The target is a DUF2442 domain-containing protein from Oscillochloridaceae.

Target sequence: MQLMDIVAVELIEDFRVRLTFSDHTMREVDLWPYIRRGPIFARVRDDTSFFRQIEIRDGTIAWPNGADIDPNVLYYPDLQPAGWEHDRAPAS

Starting minibinder sequence: GLEYWVKRIENGARVKVLDPNRRLVPLKVTRNGKARQSIGIELEDLSEELREEVLEIVRRVVREYLQ

The predicted pose of the binder on its target:
């Protein structure tokens, strides 16, 4: 498969962002499913000013505490992180 | 083995491993061989077989890219 990088991120509202990928595709994405779990994302989901410090680091979206989300799980609709379907959170 | 990609970064490498079911294991690997998934999923959440293959890849990446 072709690996994508994120080259631009734009805040929309709540946890929604607009992403521009290295192939110039633009998508509006709700980040909630990716940040709703895991201790590293606690400040990201619970502190709006911290969430808004989202940046691009090494082609990924990242926050100052080292949390990041791989662009390929955001780009390819049927690509999920391994272990995600056994997740520790209930279906929302 | 599993298909994987490596990109060196300032303090280590980003490694992406694709399992046979098209699941992605996106890792951040440090020079001392520590690895973590970038989306809050722990390596212990993977099946034992997949975890062992990922750890072997991590050791190879440290040896070949981070020495």
């Amino acid at each position: 498969m072709q690996l994508m990088d994120i080259v631009a991120v734009e805040l929309i509202e709540d946890f929604r962002v607009r992403l521009t990928f290295s192939d110039h595709t633009m998508r509006e994405v709700d980040l909630w499913p990716y940040i709703r779990r895991g201790p590293i994302f606690a400040r990201v989901r619970d502190d709006t000013s911290f969430f808004r410090q989202i940046e691009i680091r090494d082609g990924t979206i990242a926050w100052p505490n080292g949390a990041d989300i791989d662009p390929n799980v955001l780009y390819y609709p049927d690509l999920q992180p391994a272990g995600w379907e056994h997740d520790r959170a209930p279906a929302s | 083995g599993l298909e994987y990609w490596v990109k060196r970064i300032e303090n280590g490498a980003r490694v992406k491993v694709l399992d046979p079911n098209r699941r992605l294991v996106p890792l951040k690997v440090t020079r001392n061989g520590k690895a973590r998934q970038s989306i809050g999923i722990e390596l212990e959440d993977l099946s034992e077989e997949l975890r062992e293959e990922v750890l072997e890849i991590v050791r190879r990446v440290v040896r070949e890219y981070l020495q």

All structures and binding effects described here are computed predictions, not measurements.

In the starting design, binder Arg14 forms salt bridges with target Asp58 and Asp68. Binder Leu24 rests on target Asp70, Val73 and Leu79 and pairs its backbone with Gln80 and Ala82, while binder Gly40 grazes the target. Is combining R14K, L24A and G40V predicted to improve or worsen binding?

Result: It worsens predicted binding greatly, and the starting design remains the parent sequence. No reliable pose emerges. Shortening Leu24 may sacrifice hydrophobic contact, but no mutation is tested alone.

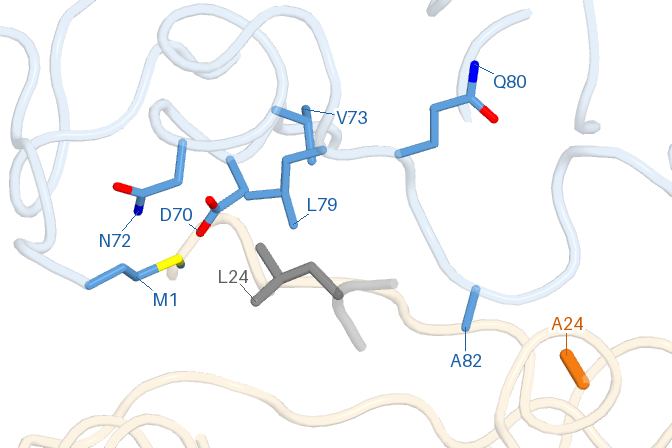
L24A, with the variant overlaid on the earlier pose near target Asp70, Val73 and Leu79, shows the old side chain in gray, the new in orange and target residues in blue. In every panel, a dashed line is a polar contact in that particular model; the text counts only contacts that most of the models share.

Besides Arg14's salt bridges, the binder's Pro26 lies against target Asp70 and its Ser38 hydrogen-bonds to target Asp68. Where does the R14N, P26K, S38H variant land relative to the parent sequence?

Result: Below it in predicted binding. The pose is uncertain, so the contacts cannot explain the loss.

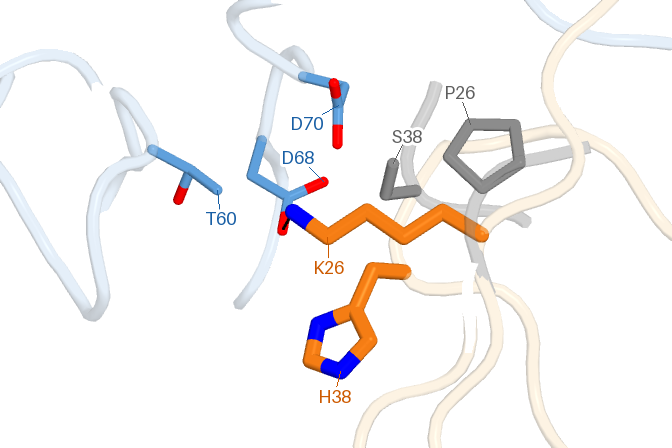
S38H and P26K are shown with target Thr60, Asp68 and Asp70.

R14E alone reverses the binder charge that pairs with target Asp58 and Asp68. How would you describe its impact on binding?

Result: Negligible, the prediction suggests, and the parent sequence stays. Glu14 only brushes target Asp58 and Thr60, but binder Lys28 now forms a salt bridge with Asp68. That compensation may make Arg14's bridges dispensable.

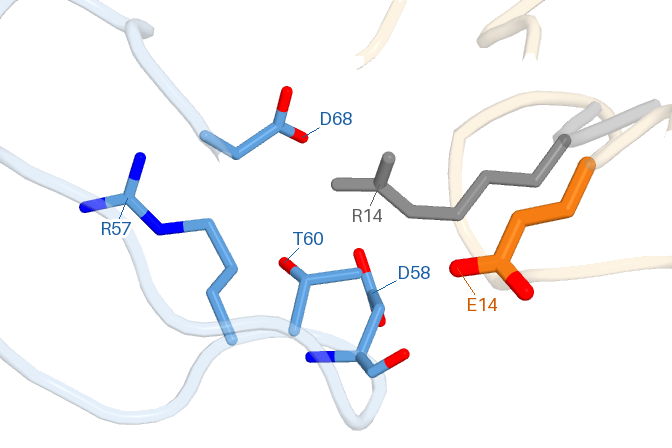
R14E is shown with target Arg57, Asp58, Thr60 and Asp68.

The binder's Gln37 and Leu50 only skim target Ala82, while its Arg14 holds the salt bridges. True or false: R14N, Q37Y and L50I together would cost the binder some binding.

Result: True, binding is predicted to fall, and no dependable pose is found. Since position 14 tolerates glutamate, the lost salt bridges alone are an unlikely explanation.

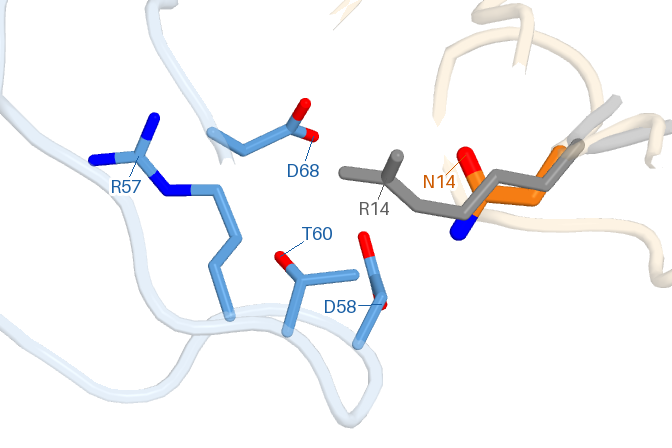
R14N is shown with target Arg57, Asp58, Thr60 and Asp68.

Binder Arg36, on a strand, hydrogen-bonds to the backbone of target Gly66. Describe how the R36P variant binds compared with the parent sequence.

Result: It is predicted to bind about as the parent does and is not kept. Pro36 has no lasting target contact, and binder Ser38 loses its hydrogen bond to target Asp68, while binder Ile39 gains contact there. Arg36's bond appears expendable.

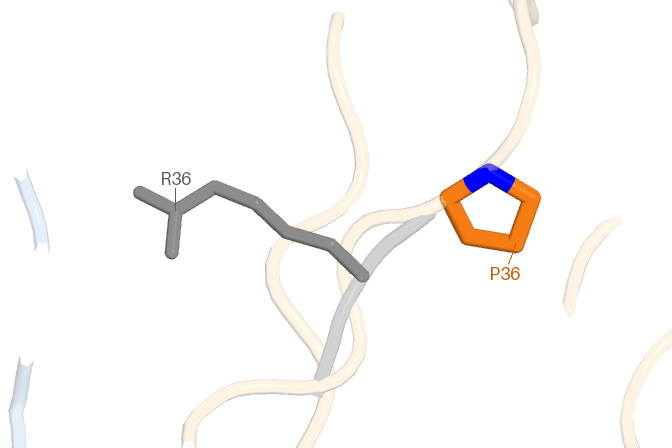
R36P is shown with the old binder overlaid on the new pose and no target residue near enough to draw.

Binder Ile39, in a loop, nestles against target Ile69 and Pro81, whereas binder Glu3 and Glu10 make no steady contact. Can you tell me whether E3P, E10K and I39D together improve or worsen binding?

Result: They improve predicted binding, and this variant becomes the parent sequence. Asp39 keeps both contacts, pairs its backbone with target Asp68 and hydrogen-bonds to the backbone of Asp70. Pro3 and Lys10 form no stable contacts. The new bonds are a plausible cause, though this variant cannot separate the mutations.

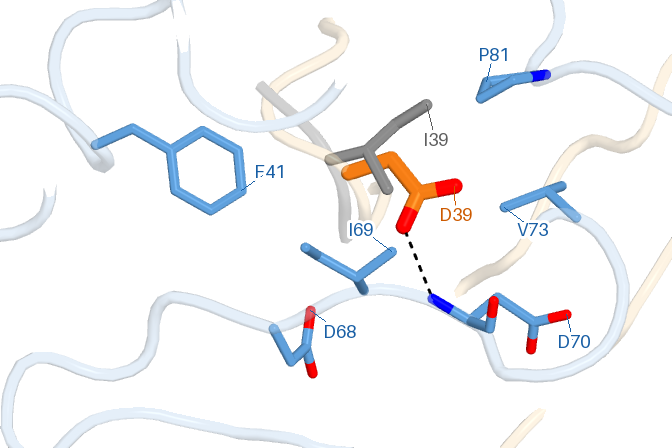
I39D is shown with target Asp68, Ile69, Asp70 and Pro81.

Binder Lys7 forms a salt bridge with target Asp5, and Arg14 with Asp58 and Asp68. Binder Lys16 bridges to target Asp70 and leans on Leu3. Where does the K7H, R14H, K16Q variant land relative to the parent sequence?

Result: Below it, by prediction. His7, His14 and Gln16 hydrogen-bond to target Asp5, the Asp58 backbone and Asp70, respectively. Removing so much positive charge at once may be costly against an acidic surface, even if individual charges can be spared.

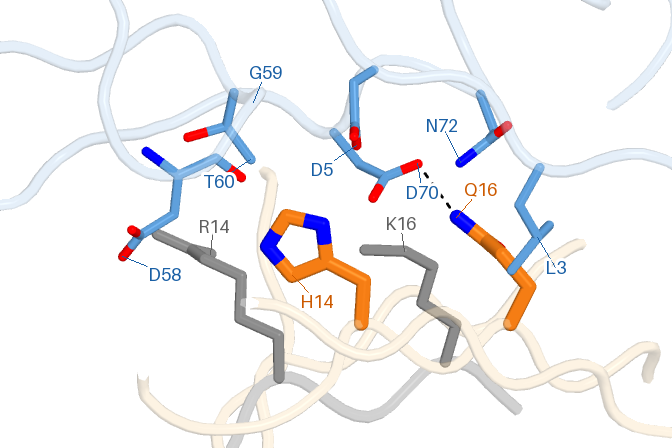
R14H and K16Q are shown with target Leu3, Asp58, Asp70 and Asn72.

Binder Asp39 hydrogen-bonds to the target backbone at Asp68 and Asp70 and touches Ile69 and Pro81. How would you describe the impact of D39V on binding?

Result: Negative, according to the prediction. Val39 retains only the contact with target Pro81. Its nonpolar side chain cannot hydrogen-bond, and this isolated change supports a real contribution from Asp39.

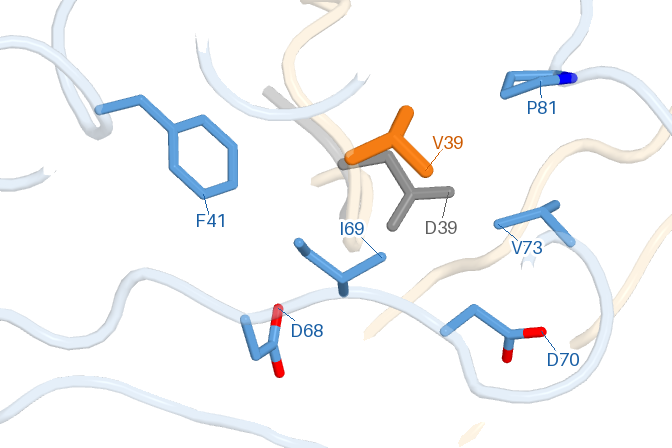
D39V is shown with target Asp68, Ile69, Asp70 and Pro81.

Binder Leu46 sits in a loop against target Ala82. True or false: L46F would cost the binder some binding.

Result: True, much of the predicted binding is lost, and the model settles on no credible pose. The larger, rigid ring may crowd the target or disturb the binder's own packing.

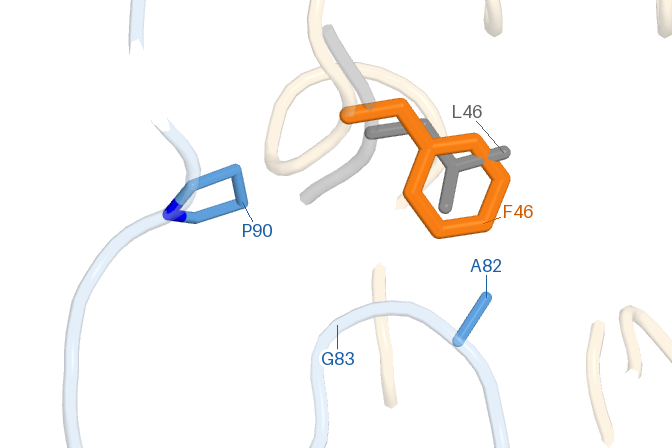
L46F is shown with target Ala82, Gly83 and Pro90.

Binder Lys7 pairs with target Asp5, and binder Asp39 grips the target backbone at Asp68 and Asp70. Describe how the K7E, D39T variant binds compared with the parent sequence.

Result: It is predicted to bind more weakly. Glu7 puts a negative charge beside target Asp5, and Thr39, like valine, touches only Pro81. Both repulsion and lost hydrogen bonds could contribute.

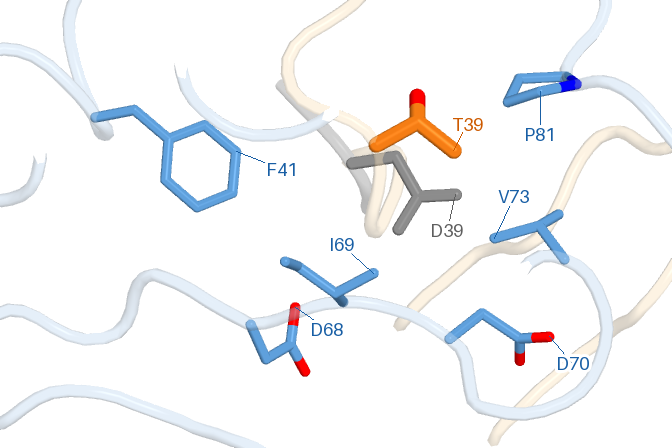
D39T is shown with target Asp68, Ile69, Asp70 and Pro81.

Binder Lys16, on a strand, lies against target Leu3 and forms a salt bridge with Asp70. Can you tell me whether K16V improves or worsens binding?

Result: It improves predicted binding, giving a new parent sequence. Val16 packs against target Met1 and Leu3. Binder Trp5 and Arg14 gain hydrogen bonds to the target backbone at Met1 and Met4, respectively, although Arg14 gives up its bridges to Asp58 and Asp68. A compact, strand-favoring hydrophobic residue probably suits this greasy patch better than lysine.

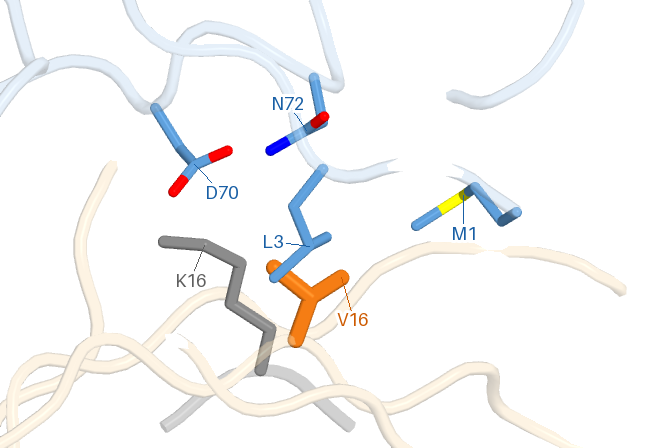
K16V is shown with target Met1, Leu3, Asp70 and Asn72.

Binder Ile9 rests on target Asp58, which binder Lys10 only grazes. Binder Arg23 lies along target Pro81, Ala82 and Glu85. Where does the I9Q, K10P, R23K variant land relative to the parent sequence?

Result: Far below it in predicted binding, with no trustworthy pose. Proline could distort the binder's loop, or lysine could fail to replace arginine's broad contact, but neither is isolated.

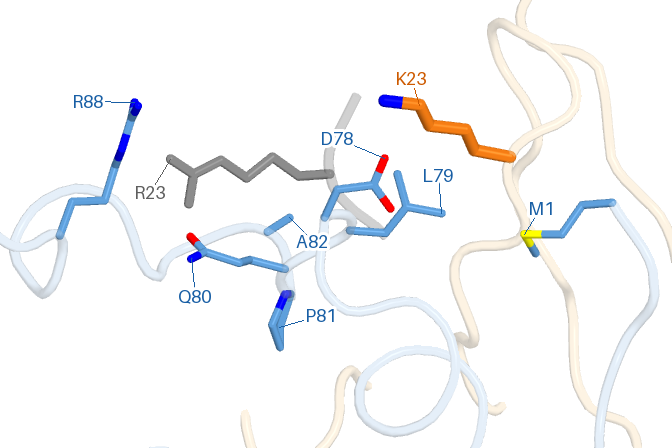
R23K, with the variant overlaid on the earlier pose, is shown near target Gln80, Pro81 and Ala82.

Binder Arg23 lines target Pro81, Ala82 and Glu85, and binder Gly40 lightly touches target Gly38, Ile40, Phe41 and Asp68. How would you describe the joint impact of R23Y and G40M on binding?

Result: Strongly negative in the prediction, and the pose is unresolved. Position 40 may lack room for a side chain, which would also fit the earlier G40V variant, but losing Arg23 could matter as much.

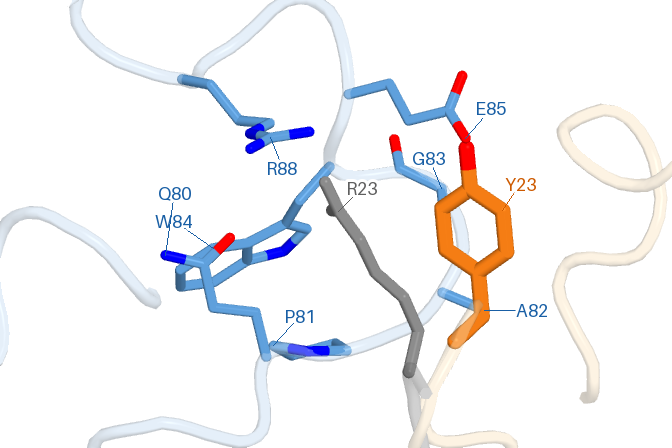
R23Y, with the variant overlaid on the earlier pose, is shown near target Pro81, Ala82 and Glu85.

Binder Glu52, on a helix, has no persistent target contact. True or false: E52R would cost the binder some binding.

Result: False; predicted binding is retained, and the parent sequence is unchanged. Arg52 also stays clear of the target, which probably explains why its charge matters little.

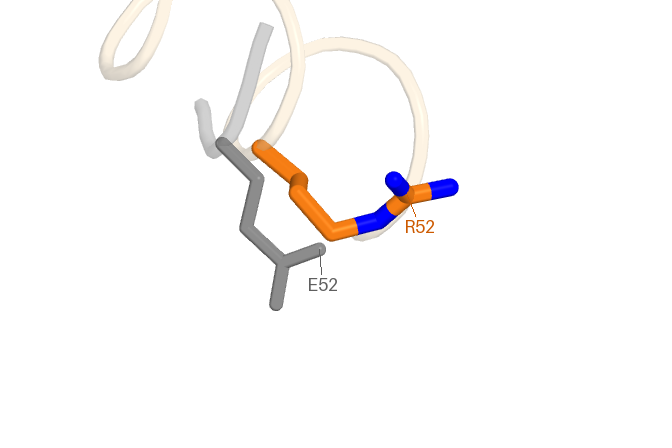
E52R is shown with no target residue near enough to draw.

Binder Ile9 contacts target Asp58, and binder Arg23 contacts target Pro81, Ala82 and Glu85. Describe how the I9N, R23I variant binds compared with the parent sequence.

Result: It is predicted to bind far more weakly, without a convincing pose. Every variant replacing Arg23 has fared badly, which suggests arginine matters there, though each also carries other mutations.

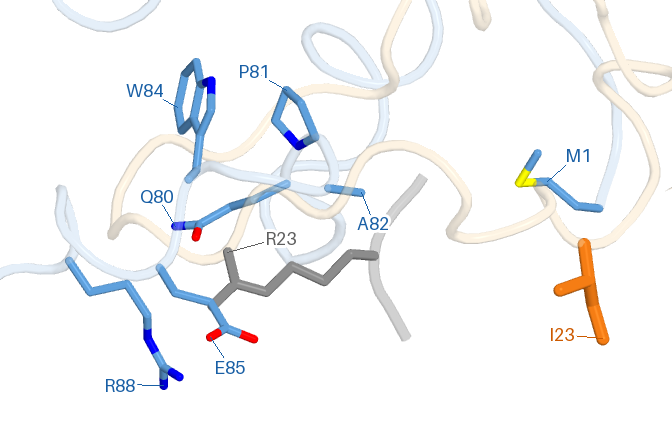
R23I, with the variant overlaid on the earlier pose, is shown near target Pro81, Ala82 and Glu85.

Binder Gln37, on a strand, skims target Ala82, and binder Ser47, in a loop, makes no steady contact. Can you tell me whether Q37P with S47P improves or worsens binding?

Result: The pair improves predicted binding greatly, and this variant becomes the parent sequence. Pro37 just brushes target Asp68, Pro47 packs against Ala89, and binder Lys28 gains a hydrogen bond to the backbone of target Arg57. The prolines may stiffen the binder in a favorable shape, but their contributions cannot be separated.

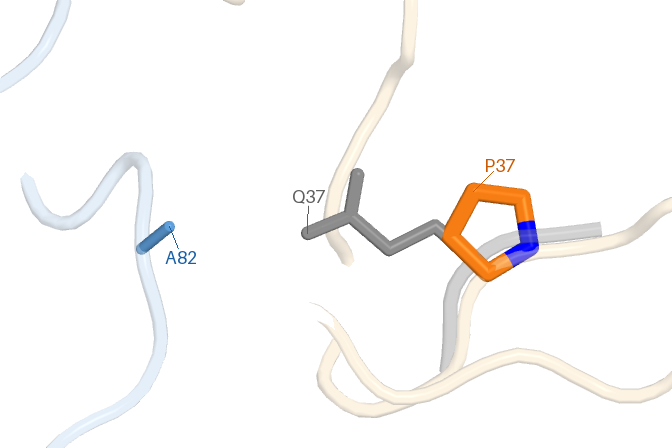
Q37P is shown with target Ala82.

Binder Lys7 forms a salt bridge with target Asp5 and hydrogen-bonds to the Leu3 backbone. Binder Ser38 hydrogen-bonds to target Asp68. Where does the K7R, S38D variant land relative to the parent sequence?

Result: Far below it in predicted binding. Arg7 preserves the lysine's interactions, but Asp38 brings a negative charge close to target Asp68 and Asp70. Repulsion there is the likelier cause, though it is not tested alone.

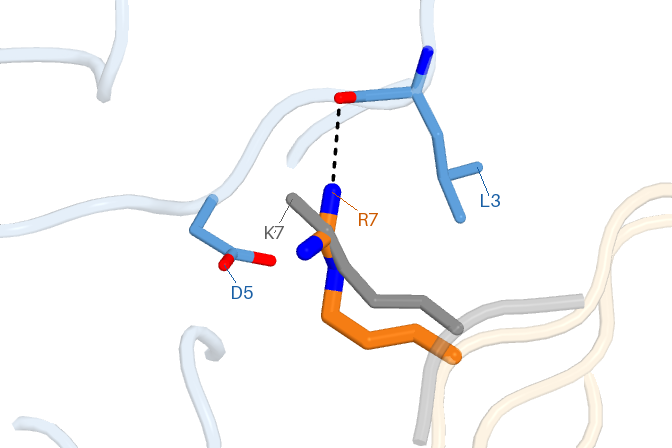
K7R is shown with target Leu3 and Asp5.

Binder Leu24 fits against target Asn72, Val73 and Leu79, with backbone bonds to Gln80 and Ala82. How would you describe the impact of L24F on binding?

Result: Strongly negative, as modelled. Phe24 keeps those contacts and also reaches target Met1 and Tyr76. However, binder Lys28 loses its bond to the target Arg57 backbone, and binder Asp39 loses its backbone pairing with Asp68. The bulkier ring may shift the binder enough to disrupt bonds elsewhere.

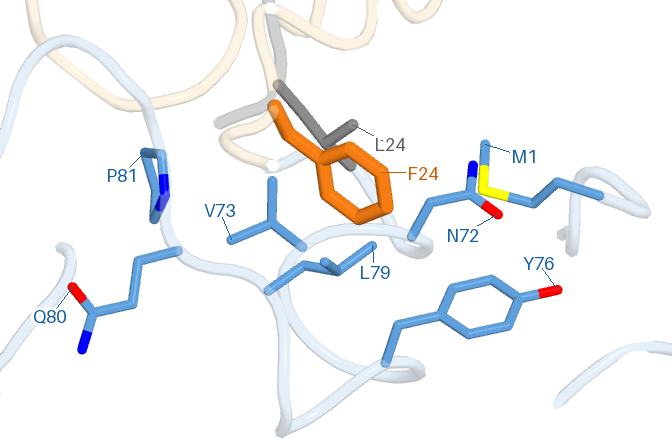
L24F is shown with target Met1, Asn72, Val73, Tyr76 and Leu79.

Binder Trp5 covers target Met1 and Leu3 and hydrogen-bonds to the Met1 backbone. Binder Lys28 bonds to target Thr60 and the Arg57 backbone and forms a salt bridge with Asp68. True or false: W5Y with K28R would cost the binder some binding.

Result: True, predicted binding drops, and the parent sequence stays. Tyr5 and Arg28 keep most of these interactions, and Arg28 adds a salt bridge to target Asp58. Binder Val16 loses target Met1 and binder Arg14 loses its bond to Met4, so a looser hold there may outweigh the gain.

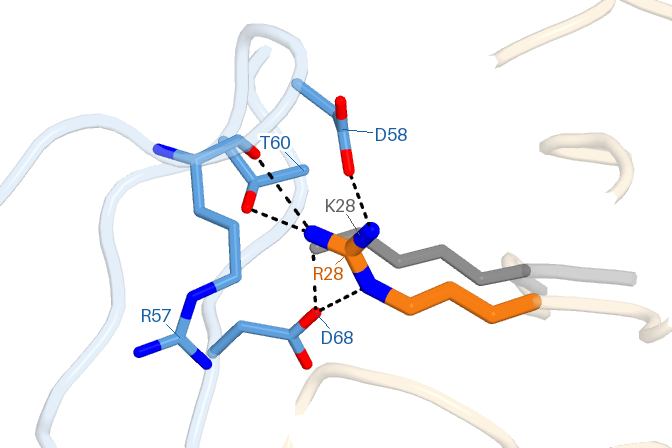
K28R is shown with target Arg57, Asp58, Thr60 and Asp68.

The best design overall carries E3P, E10K, K16V, Q37P, I39D and S47P. It is predicted to bind far better than the starting design, with a confidently modelled interface.

Final sequence: GLPYWVKRIKNGARVVVLDPNRRLVPLKVTRNGKARPSDGIELEDLPEELREEVLEIVRRVVREYLQ

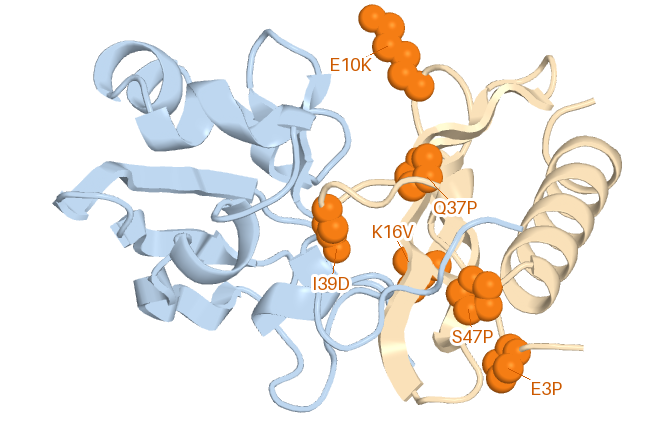
The final complex shows the target in pale blue and the binder in pale orange, with side chains that differ from the start as orange spheres.

The predictions favor a binder that covers the target's hydrophobic patches with side chains of fitting size. Binder Trp5 and Val16 cover target Met1 and Leu3, binder Leu24 sits on Val73 and Leu79, and binder Leu46 is best kept. Phenylalanine at 24 or 46 is strongly disfavored.

At the target's acidic residues, the predictions favor positive or hydrogen-bonding partners: binder Lys7 at Asp5, and binder Lys28 and Ser38 at Asp68. Acids at binder positions 7 and 38 appear only in weaker-ranked variants. Position 39 nevertheless prefers aspartate, probably because it engages the target's backbone. Salt bridges are not all essential, since valine outperforms lysine at 16 and the starting design tolerates glutamate at 14.

The predictions also favor prolines at binder positions 37 and 47 as a pair. Binder Ile9, Arg23 and Gly40 are safest left alone, although that evidence comes only from combined mutations, while positions 36 and 52 appear to tolerate change.